The target is an HTH gntR-type domain-containing protein from Eubacteriales.

Target sequence: MIALDFQSRVPIYEQLVNGIIRLRILGVLTPDEQLPAVRSLAVTLAINPNTVQKAYQLLEEQQIIYSLPGKGSFIKPLENQKLLEMKETSERLKKAAVNAFEKGLPLGESLQIIHEAYERGMKYD

Starting nanobody, numbered sequentially along the chain: EVQLVESGGGLVQAGESLRLSCAASGSISSTATFGWYRQPPGKQREGVAAINGRGITHYAESVKGRFAISKANAKNTVYLQMNSLRPEDTAVYYCKVSQNLYIYWGQGTQVTVSS

In silico complex, binder last:
Amino acid sequence: MIALDFQSRVPIYEQLVNGIIRLRILGVLTPDEQLPAVRSLAVTLAINPNTVQKAYQLLEEQQIIYSLPGKGSFIKPLENQKLLEMKETSERLKKAAVNAFEKGLPLGESLQIIHEAYERGMKYD
Amino acid sequence: EVQLVESGGGLVQAGESLRLSCAASGSISSTATFGWYRQPPGKQREGVAAINGRGITHYAESVKGRFAISKANAKNTVYLQMNSLRPEDTAVYYCKVSQNLYIYWGQGTQVTVSS
């Protein structure tokens, strides 16, 4: 289930994109699974339909979903090498986090390490 | 408000077959996707098979050719036919329904395959 944070500085459409990608990576959303219609999801989440439409457009551009005219939008099958790589990377990160917990590394320290690693990556070409 | 009840699990010998059933109650969309997942002992839950509202099916590579998912729309029931079972198929099998980005899980049914 996708939870939206209306107090976050992250735009709602981006939260929706990230949430759907996460559910796909975890295998909870399966290939060719039909996504809700834009208006239906907008009602369910109590957000503007244009926000949902923007999220779906971005997901299609990233080849996470595809659309069939008159039929709706669907999860794109795993032939996308990027999705497979993201799933494998996510599993490795999860294993590291479990090990960190078992070794007594506080959650706050773990989050800071991840934050700094992402910042370092953004600064290097 | 969607509830899922799995049945048909049990103890079988390698090479035998089992048929799992999942009865869904509540409001089920015609566009819902049904799936079977399994959790082997000491491992994470993994996808096994799925069928969407258009009847398109998907299978994990480890079960292709041996397992078949099907759906009886009039009964809101999905089935998993498991043929040529192997000890590594031993797991708790879970039914899932996905609709409108809501995910519903059953309580699971044990399948044990002895060699």
């Amino acid at each position: 289930m996708i939870a939206l944070d209306f107090q976050s500085r992250v735009p709602i459409y981006e939260q929706l994109v990230n949430g759907i990608i996460r559910l796909r990576i975890l295998g909870v959303l399966t290939p060719d699974e039909q996504l809700p219609a834009v208006r239906s999801l907008a009602v369910t989440l109590a957000i503007n339909p244009n926000t949902v439409q923007k999220a779906y457009q971005l997901l299609e551009e990233q080849q996470i979903i595809y659309s069939l005219p008159g039929k709706g939008s669907f999860i794109k099958p795993l032939e996308n090498q990027k999705l497979l790589e993201m799933k494998e990377t996510s599993e490795r990160l999860k294993k590291a986090a479990v090990n960190a917990f078992e070794k007594g590394l506080p959650l706050g320290e773990s989050l800071q390490i991840i934050h700094e690693a992402y910042e370092r990556g953004m600064k290097y070409d | 408000e969607v509830q899922l009840v799995e049945s048909g699990g049990g103890l079988v010998q390698a090479g035998e077959s089992l048929r799992l059933s999942c009865a869904a109650s509540g409001s089920i969309s015609s566009t819902a996707t049904f799936g079977w997942y399994r959790q082997p002992p000491g491992k994470q839950r993994e996808g096994v098979a799925a069928i969407n509202g258009r009847g398109i099916t998907h299978y994990a590579e480890s079960v292709k050719g041996r397992f078949a998912i099907s759906k009886a729309n009039a009964k809101n029931t999905v089935y998993l036919q498991m043929n040529s079972l192997r000890p590594e198929d031993t797991a708790v099998y879970y039914c899932k329904v996905s609709q409108n980005l809501y995910i519903y899980w059953g309580q699971g049914t044990q399948v044990t395959v002895s060699s």

All structures and outcomes here are computed predictions, with nothing measured in the lab.

## Design 1: N52K/S98Q

Relative to the starting nanobody, our first reference, N52K/S98Q makes the predicted interaction much weaker. In the reference, N52 in CDR2 hydrogen-bonds to the backbone of target D32, and S98 in CDR3 to target E33. Longer side chains may overshoot this acidic loop, though the variant cannot be placed reliably enough to tell.

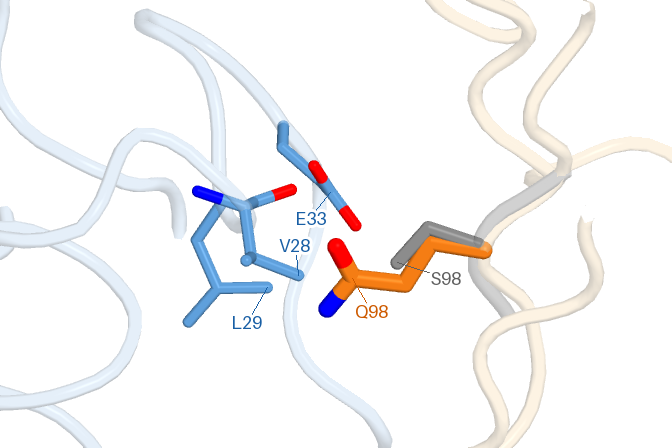
S98Q overlaid on the reference pose near target V28, L29 and E33, with the old side chain gray, the new one orange and target residues blue. Here and below, any dashes link polar atoms that lie close in one sampled model; the discussion ignores those that don't recur across predictions.

## Design 2: N52R/R54K/S98N/N100L

Once N52R/R54K/S98N/N100L is introduced, the nanobody is predicted to become a much weaker binder. The same hydrogen-bonding positions change again, along with R54, which lies against target F74, and N100, against target P36. No dependable pose emerges, so the loss cannot be traced to one mutation.

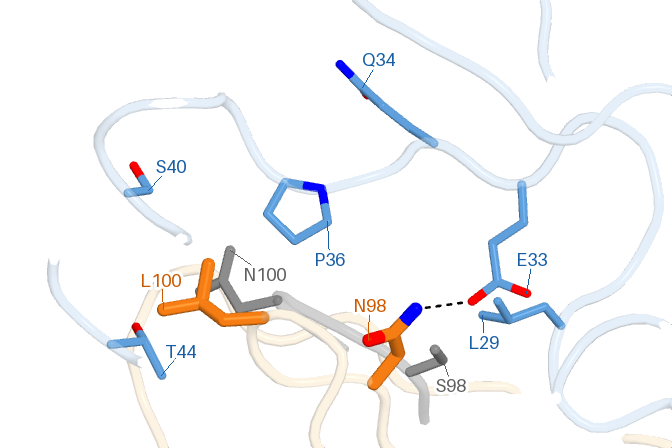
N100L and S98N with target L29, E33, Q34, P36, S40 and T44.

## Design 3: T33L/S98A

Next is T33L/S98A, and the result is modelled as a far looser binder than the reference. Binder T33 in CDR1 rests against target E33, the glutamate that S98 bonds to. The mutations remove both hydroxyls and add bulk at 33, which plausibly suits a carboxylate poorly, but the new binding geometry is uncertain.

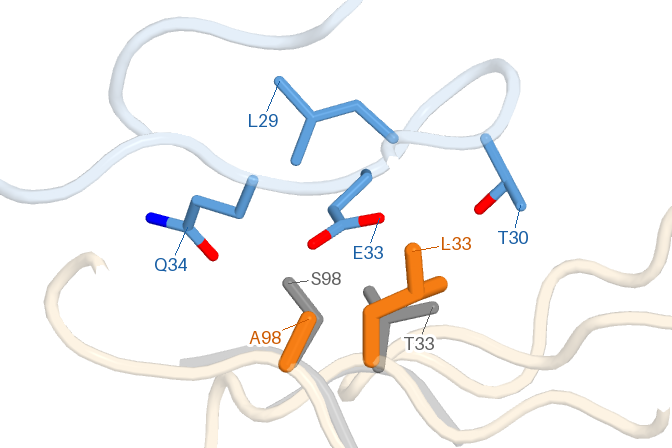
T33L and S98A overlaid on the reference pose, with target L29, T30, E33 and Q34.

## Design 4: T33R/I56H/N100L/Y102V

The T33R/I56H/N100L/Y102V change sharply decreases the binder's predicted affinity. The original side chains meet target E33, D32, P36 and, for Y102, M1 and T44. Arginine beside a glutamate looks attractive, but a salt bridge needs room, and a threonine's site may offer too little. Without a trustworthy pose, any of the mutations could be responsible.

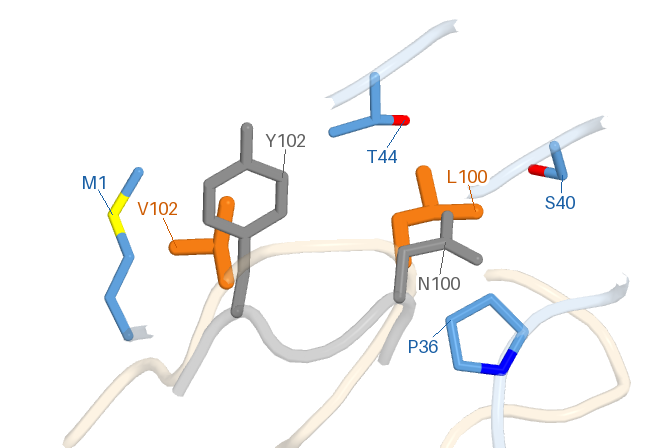
N100L and Y102V overlaid on the reference pose, with target M1, P36, S40 and T44.

## Design 5: K96F/L101F/Y102F/I103V

For K96F/L101F/Y102F/I103V, the prediction is a large setback. In the reference CDR3, L101 nestles among target I2, I20, L29, P36 and L41, while I103 leans on target V28. Binder K96 bonds to the backbone of that valine and forms a salt bridge with target E33. Phenylalanine cannot make those polar interactions and may fit the leucine's hydrophobic site badly, although the variant's own contacts are unresolved.

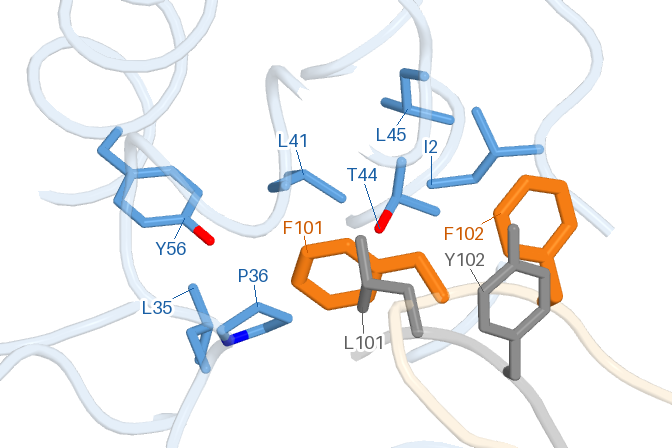
L101F and Y102F with target I2, L35, P36, L41, T44, L45 and Y56.

## Design 6: F34M/H58N/Y102I

With F34M/H58N/Y102I, the modelled complex seems more tightly bound, and this becomes the reference. Like the histidine, N58 sits against target P31 and hydrogen-bonds to target D32, but it also bonds to the P31 backbone. Binder position 34 has no persistent target contact either way, and I102 only grazes target M1 and T44, where the tyrosine packed. The added hydrogen bond is an appealing explanation, though H58N is never tested alone.

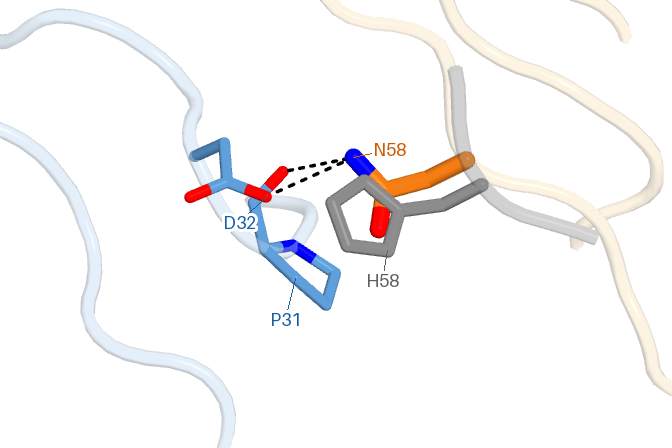
H58N with target P31 and D32.

## Design 7: R54I/T57S/S98G/I102V

Relative to the new reference, R54I/T57S/S98G/I102V makes the computed interaction stronger, and all four mutations are carried forward. Where R54 lay against target F74, I54 meets both F74 and K71 on the target's strands. An aromatic ring and a lysine's aliphatic stem are reasonable partners for isoleucine. Neither S57 nor V102 holds a steady target contact.

The gain comes despite some losses. G98 gives up the hydrogen bond to target E33, binder Y37 loses its bond to the target V28 backbone, and binder A50 and N58 stop packing against target T30 and P31. This suggests that the nanobody settles a little differently.

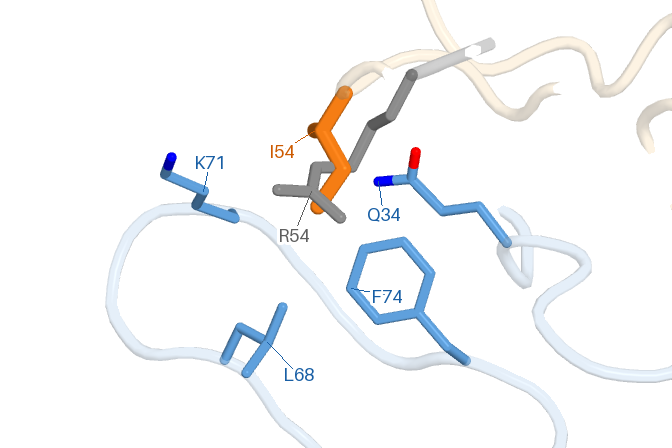
R54I with target Q34, L68, K71 and F74.

## Design 8: M34W/I54R/G98S/N100D

Once M34W/I54R/G98S/N100D is introduced, the nanobody is expected to bind more weakly. R54 keeps target F74 but loses K71, and W34 makes no lasting contact. Elsewhere the interface looks richer: S98 bonds to target E33 again, D100 sits more firmly on target P36, and binder A50 and N58 recover their packing. The contacts alone explain this result poorly.

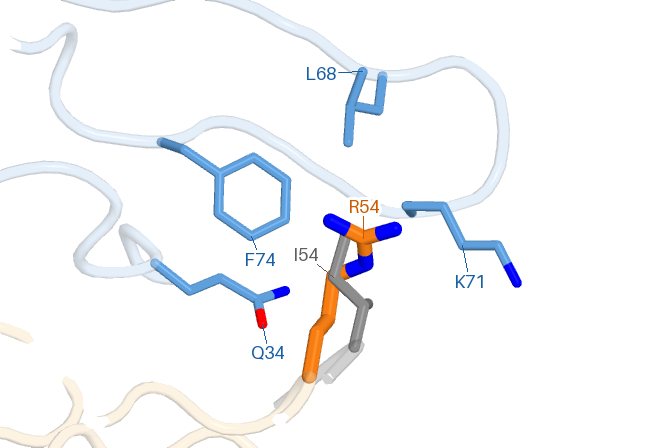
I54R with target Q34, L68, K71 and F74.

## Design 9: I54R/G98S

Here I54R/G98S is evaluated by itself, and the result is a far looser predicted binder than the reference. The bond from S98 to target E33 returns, as do the earlier contacts of binder Y37, A50 and N58. However, position 54 loses target K71, and binder L101 loses target I2.

So I54, G98 or their combination matters, perhaps because hydrophobic packing is worth more here than the recovered hydrogen bonds. The milder loss in design 8 suggests that M34W/N100D partly cushions these reversions.

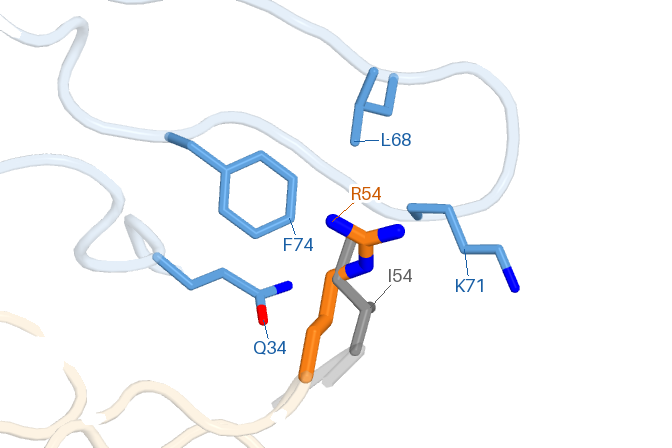
I54R beside target Q34, L68, K71 and F74.

## Design 10: T31N/G98P

The T31N/G98P change greatly decreases the computed affinity. In the reference, T31 rests on target Q34, and G98 just brushes target E33. Proline restricts the backbone where glycine leaves it free, so it may distort CDR3. With no reliable placement of the variant, a cost from T31N is also possible.

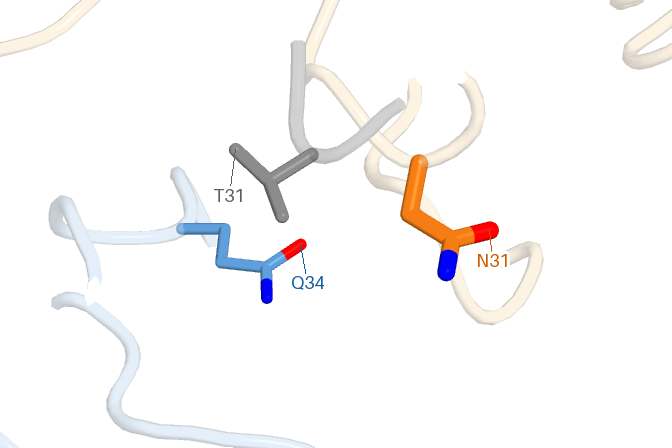
T31N with target Q34.

## Design 11: G53S/I56A

For G53S/I56A, the prediction is a roughly neutral change, and the reference stays. S53 packs against and hydrogen-bonds to target Q34, where glycine had no steady contact. A56 loses the isoleucine's contact with target D32, while binder N52 now packs there. The gains and the loss may simply cancel.

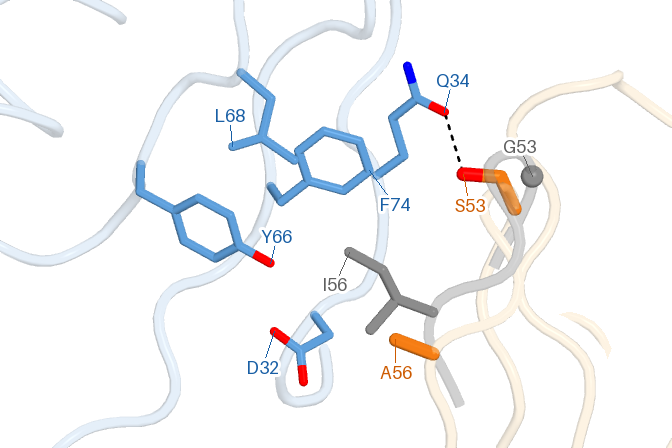
G53S and I56A with target D32, Q34, Y66, L68 and F74.

## Design 12: G53K/I56N

With G53K/I56N, the modelled complex seems much more loosely bound, and its arrangement is uncertain. Design 11 shows that the glycine at 53 and the isoleucine against target D32 can be replaced together by small residues. The trouble may therefore be the lysine's length or charge, or a polar amide poorly placed at 56.

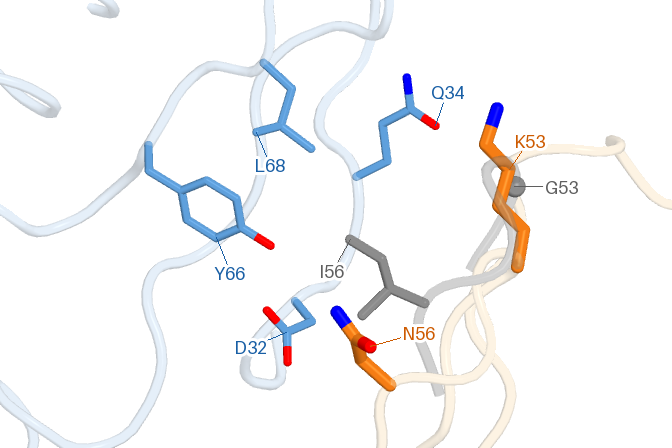
I56N and G53K with target D32, Q34, Y66 and L68.

## Design 13: T33Q/N52K/I54Y/K96L

Relative to the reference, T33Q/N52K/I54Y/K96L makes the predicted interaction far weaker. Binder T33 and N52 engage target E33 and D32, and K96 by now bonds to target T30 while keeping its salt bridge to E33. The mutations thus disturb much of the hold on this loop and also enlarge the residue facing target K71 and F74. No credible pose is available to separate these effects.

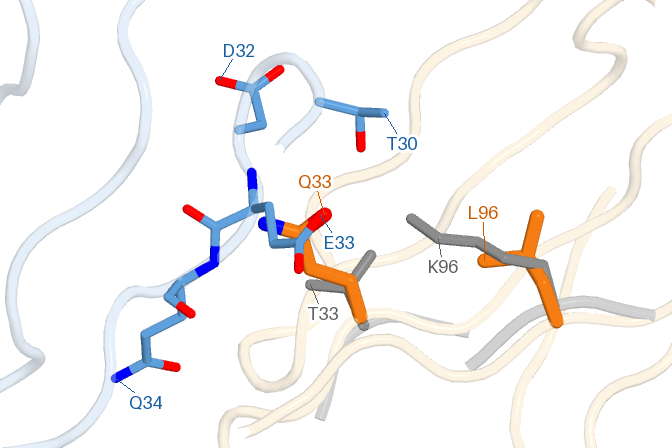
T33Q and K96L overlaid on the reference pose, with target T30, D32, E33 and Q34.

## Design 14: K96H/I103V

Once K96H/I103V is introduced, the nanobody is predicted to bind more tightly, and it becomes the reference. H96 only skims target T30, giving up the lysine's hydrogen bond there and its salt bridge to target E33. V103 rests on target V28, as the isoleucine did. These contacts do not explain the gain, but the salt bridge appears dispensable in this background, perhaps because it scarcely repays the cost of desolvating a lysine.

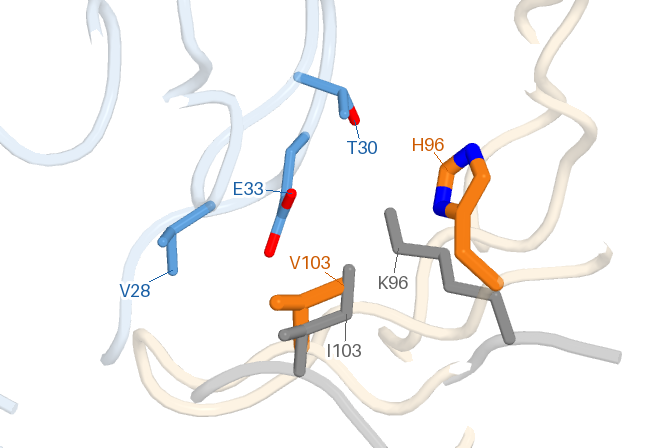
K96H and I103V with target V28, T30 and E33.

## Design 15: N100D/L101I

The pair under evaluation is N100D/L101I, and the result is modelled as a much looser binder than the reference. Position 100 stays in marginal contact with target P36. I101 retains target L29, P36 and L41 but no longer reaches I2. Isoleucine branches closer to the backbone than leucine and may fill this site less well, although the new charge at 100 could contribute.

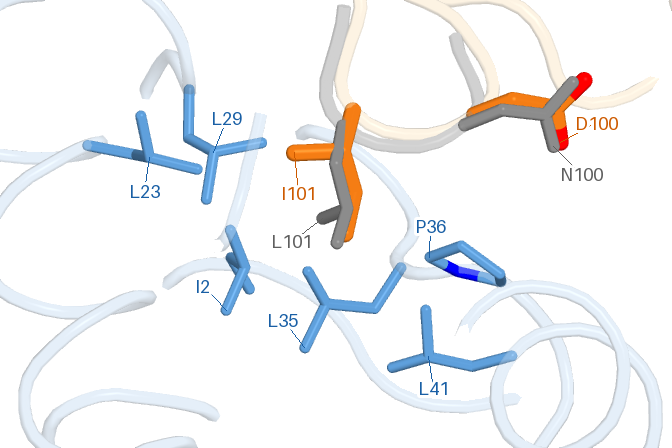
L101I and N100D with target I2, L23, L29, L35, P36 and L41.

## Design 16: I56L/S57N/L101R

The I56L/S57N/L101R change steeply decreases the expected affinity and leaves no well-defined pose. In the reference, I56 lies against target D32, with S57 at the edge of contact. L101R is the likeliest cause on chemical grounds, since it would put a charge among target I2, L29, P36 and L41, but it is not isolated.

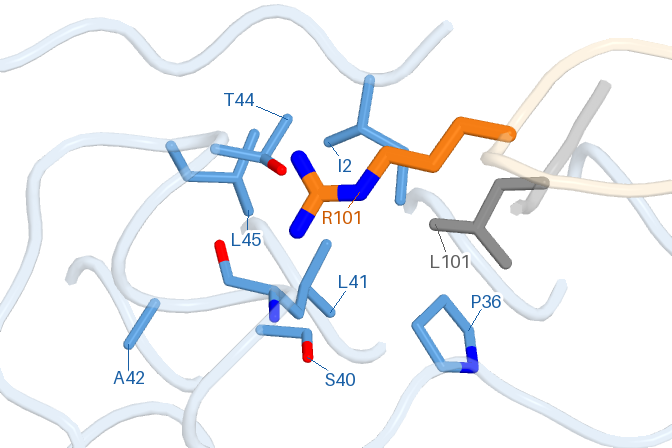
L101R overlaid on the reference pose, with target I2, P36, S40, L41, A42, T44 and L45.

## Design 17: S57A/N100Y/L101W

For S57A/N100Y/L101W, the prediction is a major setback. Binder S57 and N100 make only glancing contacts with target D32 and P36, so suspicion falls on the well-packed position 101. Tryptophan is hydrophobic but shaped very differently from leucine, and a poor fit would agree with the other substitutions there. The variant's placement is too uncertain to confirm this.

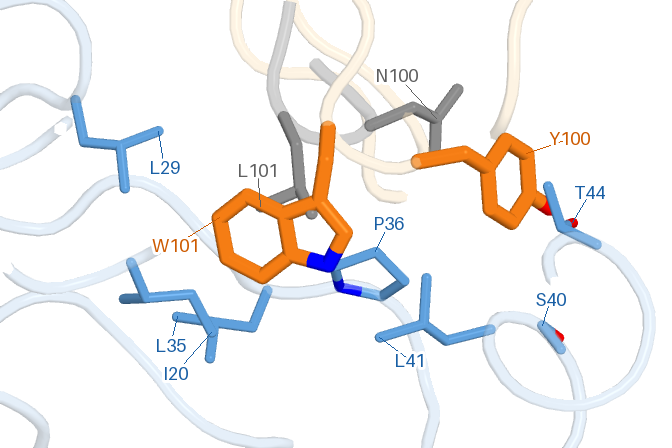
L101W and N100Y with target I20, L29, L35, P36, S40, L41 and T44.

## What the target wants

The best overall is design 14, which carries F34M/R54I/T57S/H58N/K96H/S98G/Y102V/I103V relative to the start. It is predicted to bind far better than the starting nanobody, with moderate confidence in the modelled interface.

Final sequence: EVQLVESGGGLVQAGESLRLSCAASGSISSTATMGWYRQPPGKQREGVAAINGIGISNYAESVKGRFAISKANAKNTVYLQMNSLRPEDTAVYYCHVGQNLVVYWGQGTQVTVSS

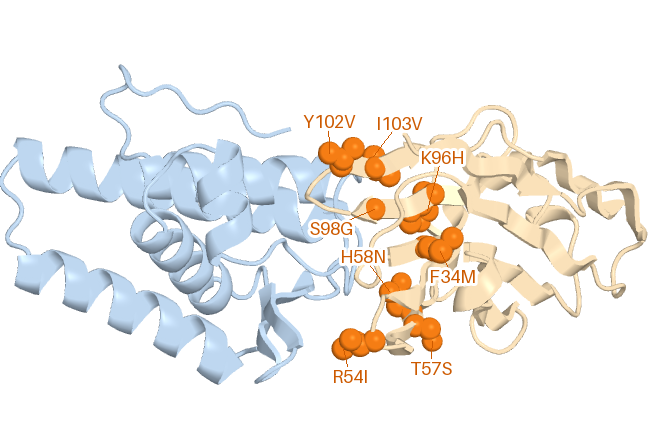
The final complex, with the target pale blue, the binder pale orange and side chains that differ from the start as orange spheres.

The predictions favor aliphatic side chains at three sites: leucine at binder 101 among target I2, L29, P36 and L41, isoleucine at 54 against target K71 and F74, and valine at 103 on target V28. Along the target loop from P31 to Q34, they favor mostly compact, neutral polar residues. Binder N52 and N58 hydrogen-bond to its backbone, while T31, T33 and the nonpolar I56 pack against it.

Glycine at binder 98 is favored together with I54, and histidine at 96 together with V103, even though both give up polar bonds to target E33. Position 102 does not appear to need an aromatic ring.

The predictions argue against replacing L101, putting long basic residues at binder 52 or 53, enlarging T33, or placing proline at 98. Every design changes several residues at once, so these preferences are firmer for the combinations tried than for any single mutation.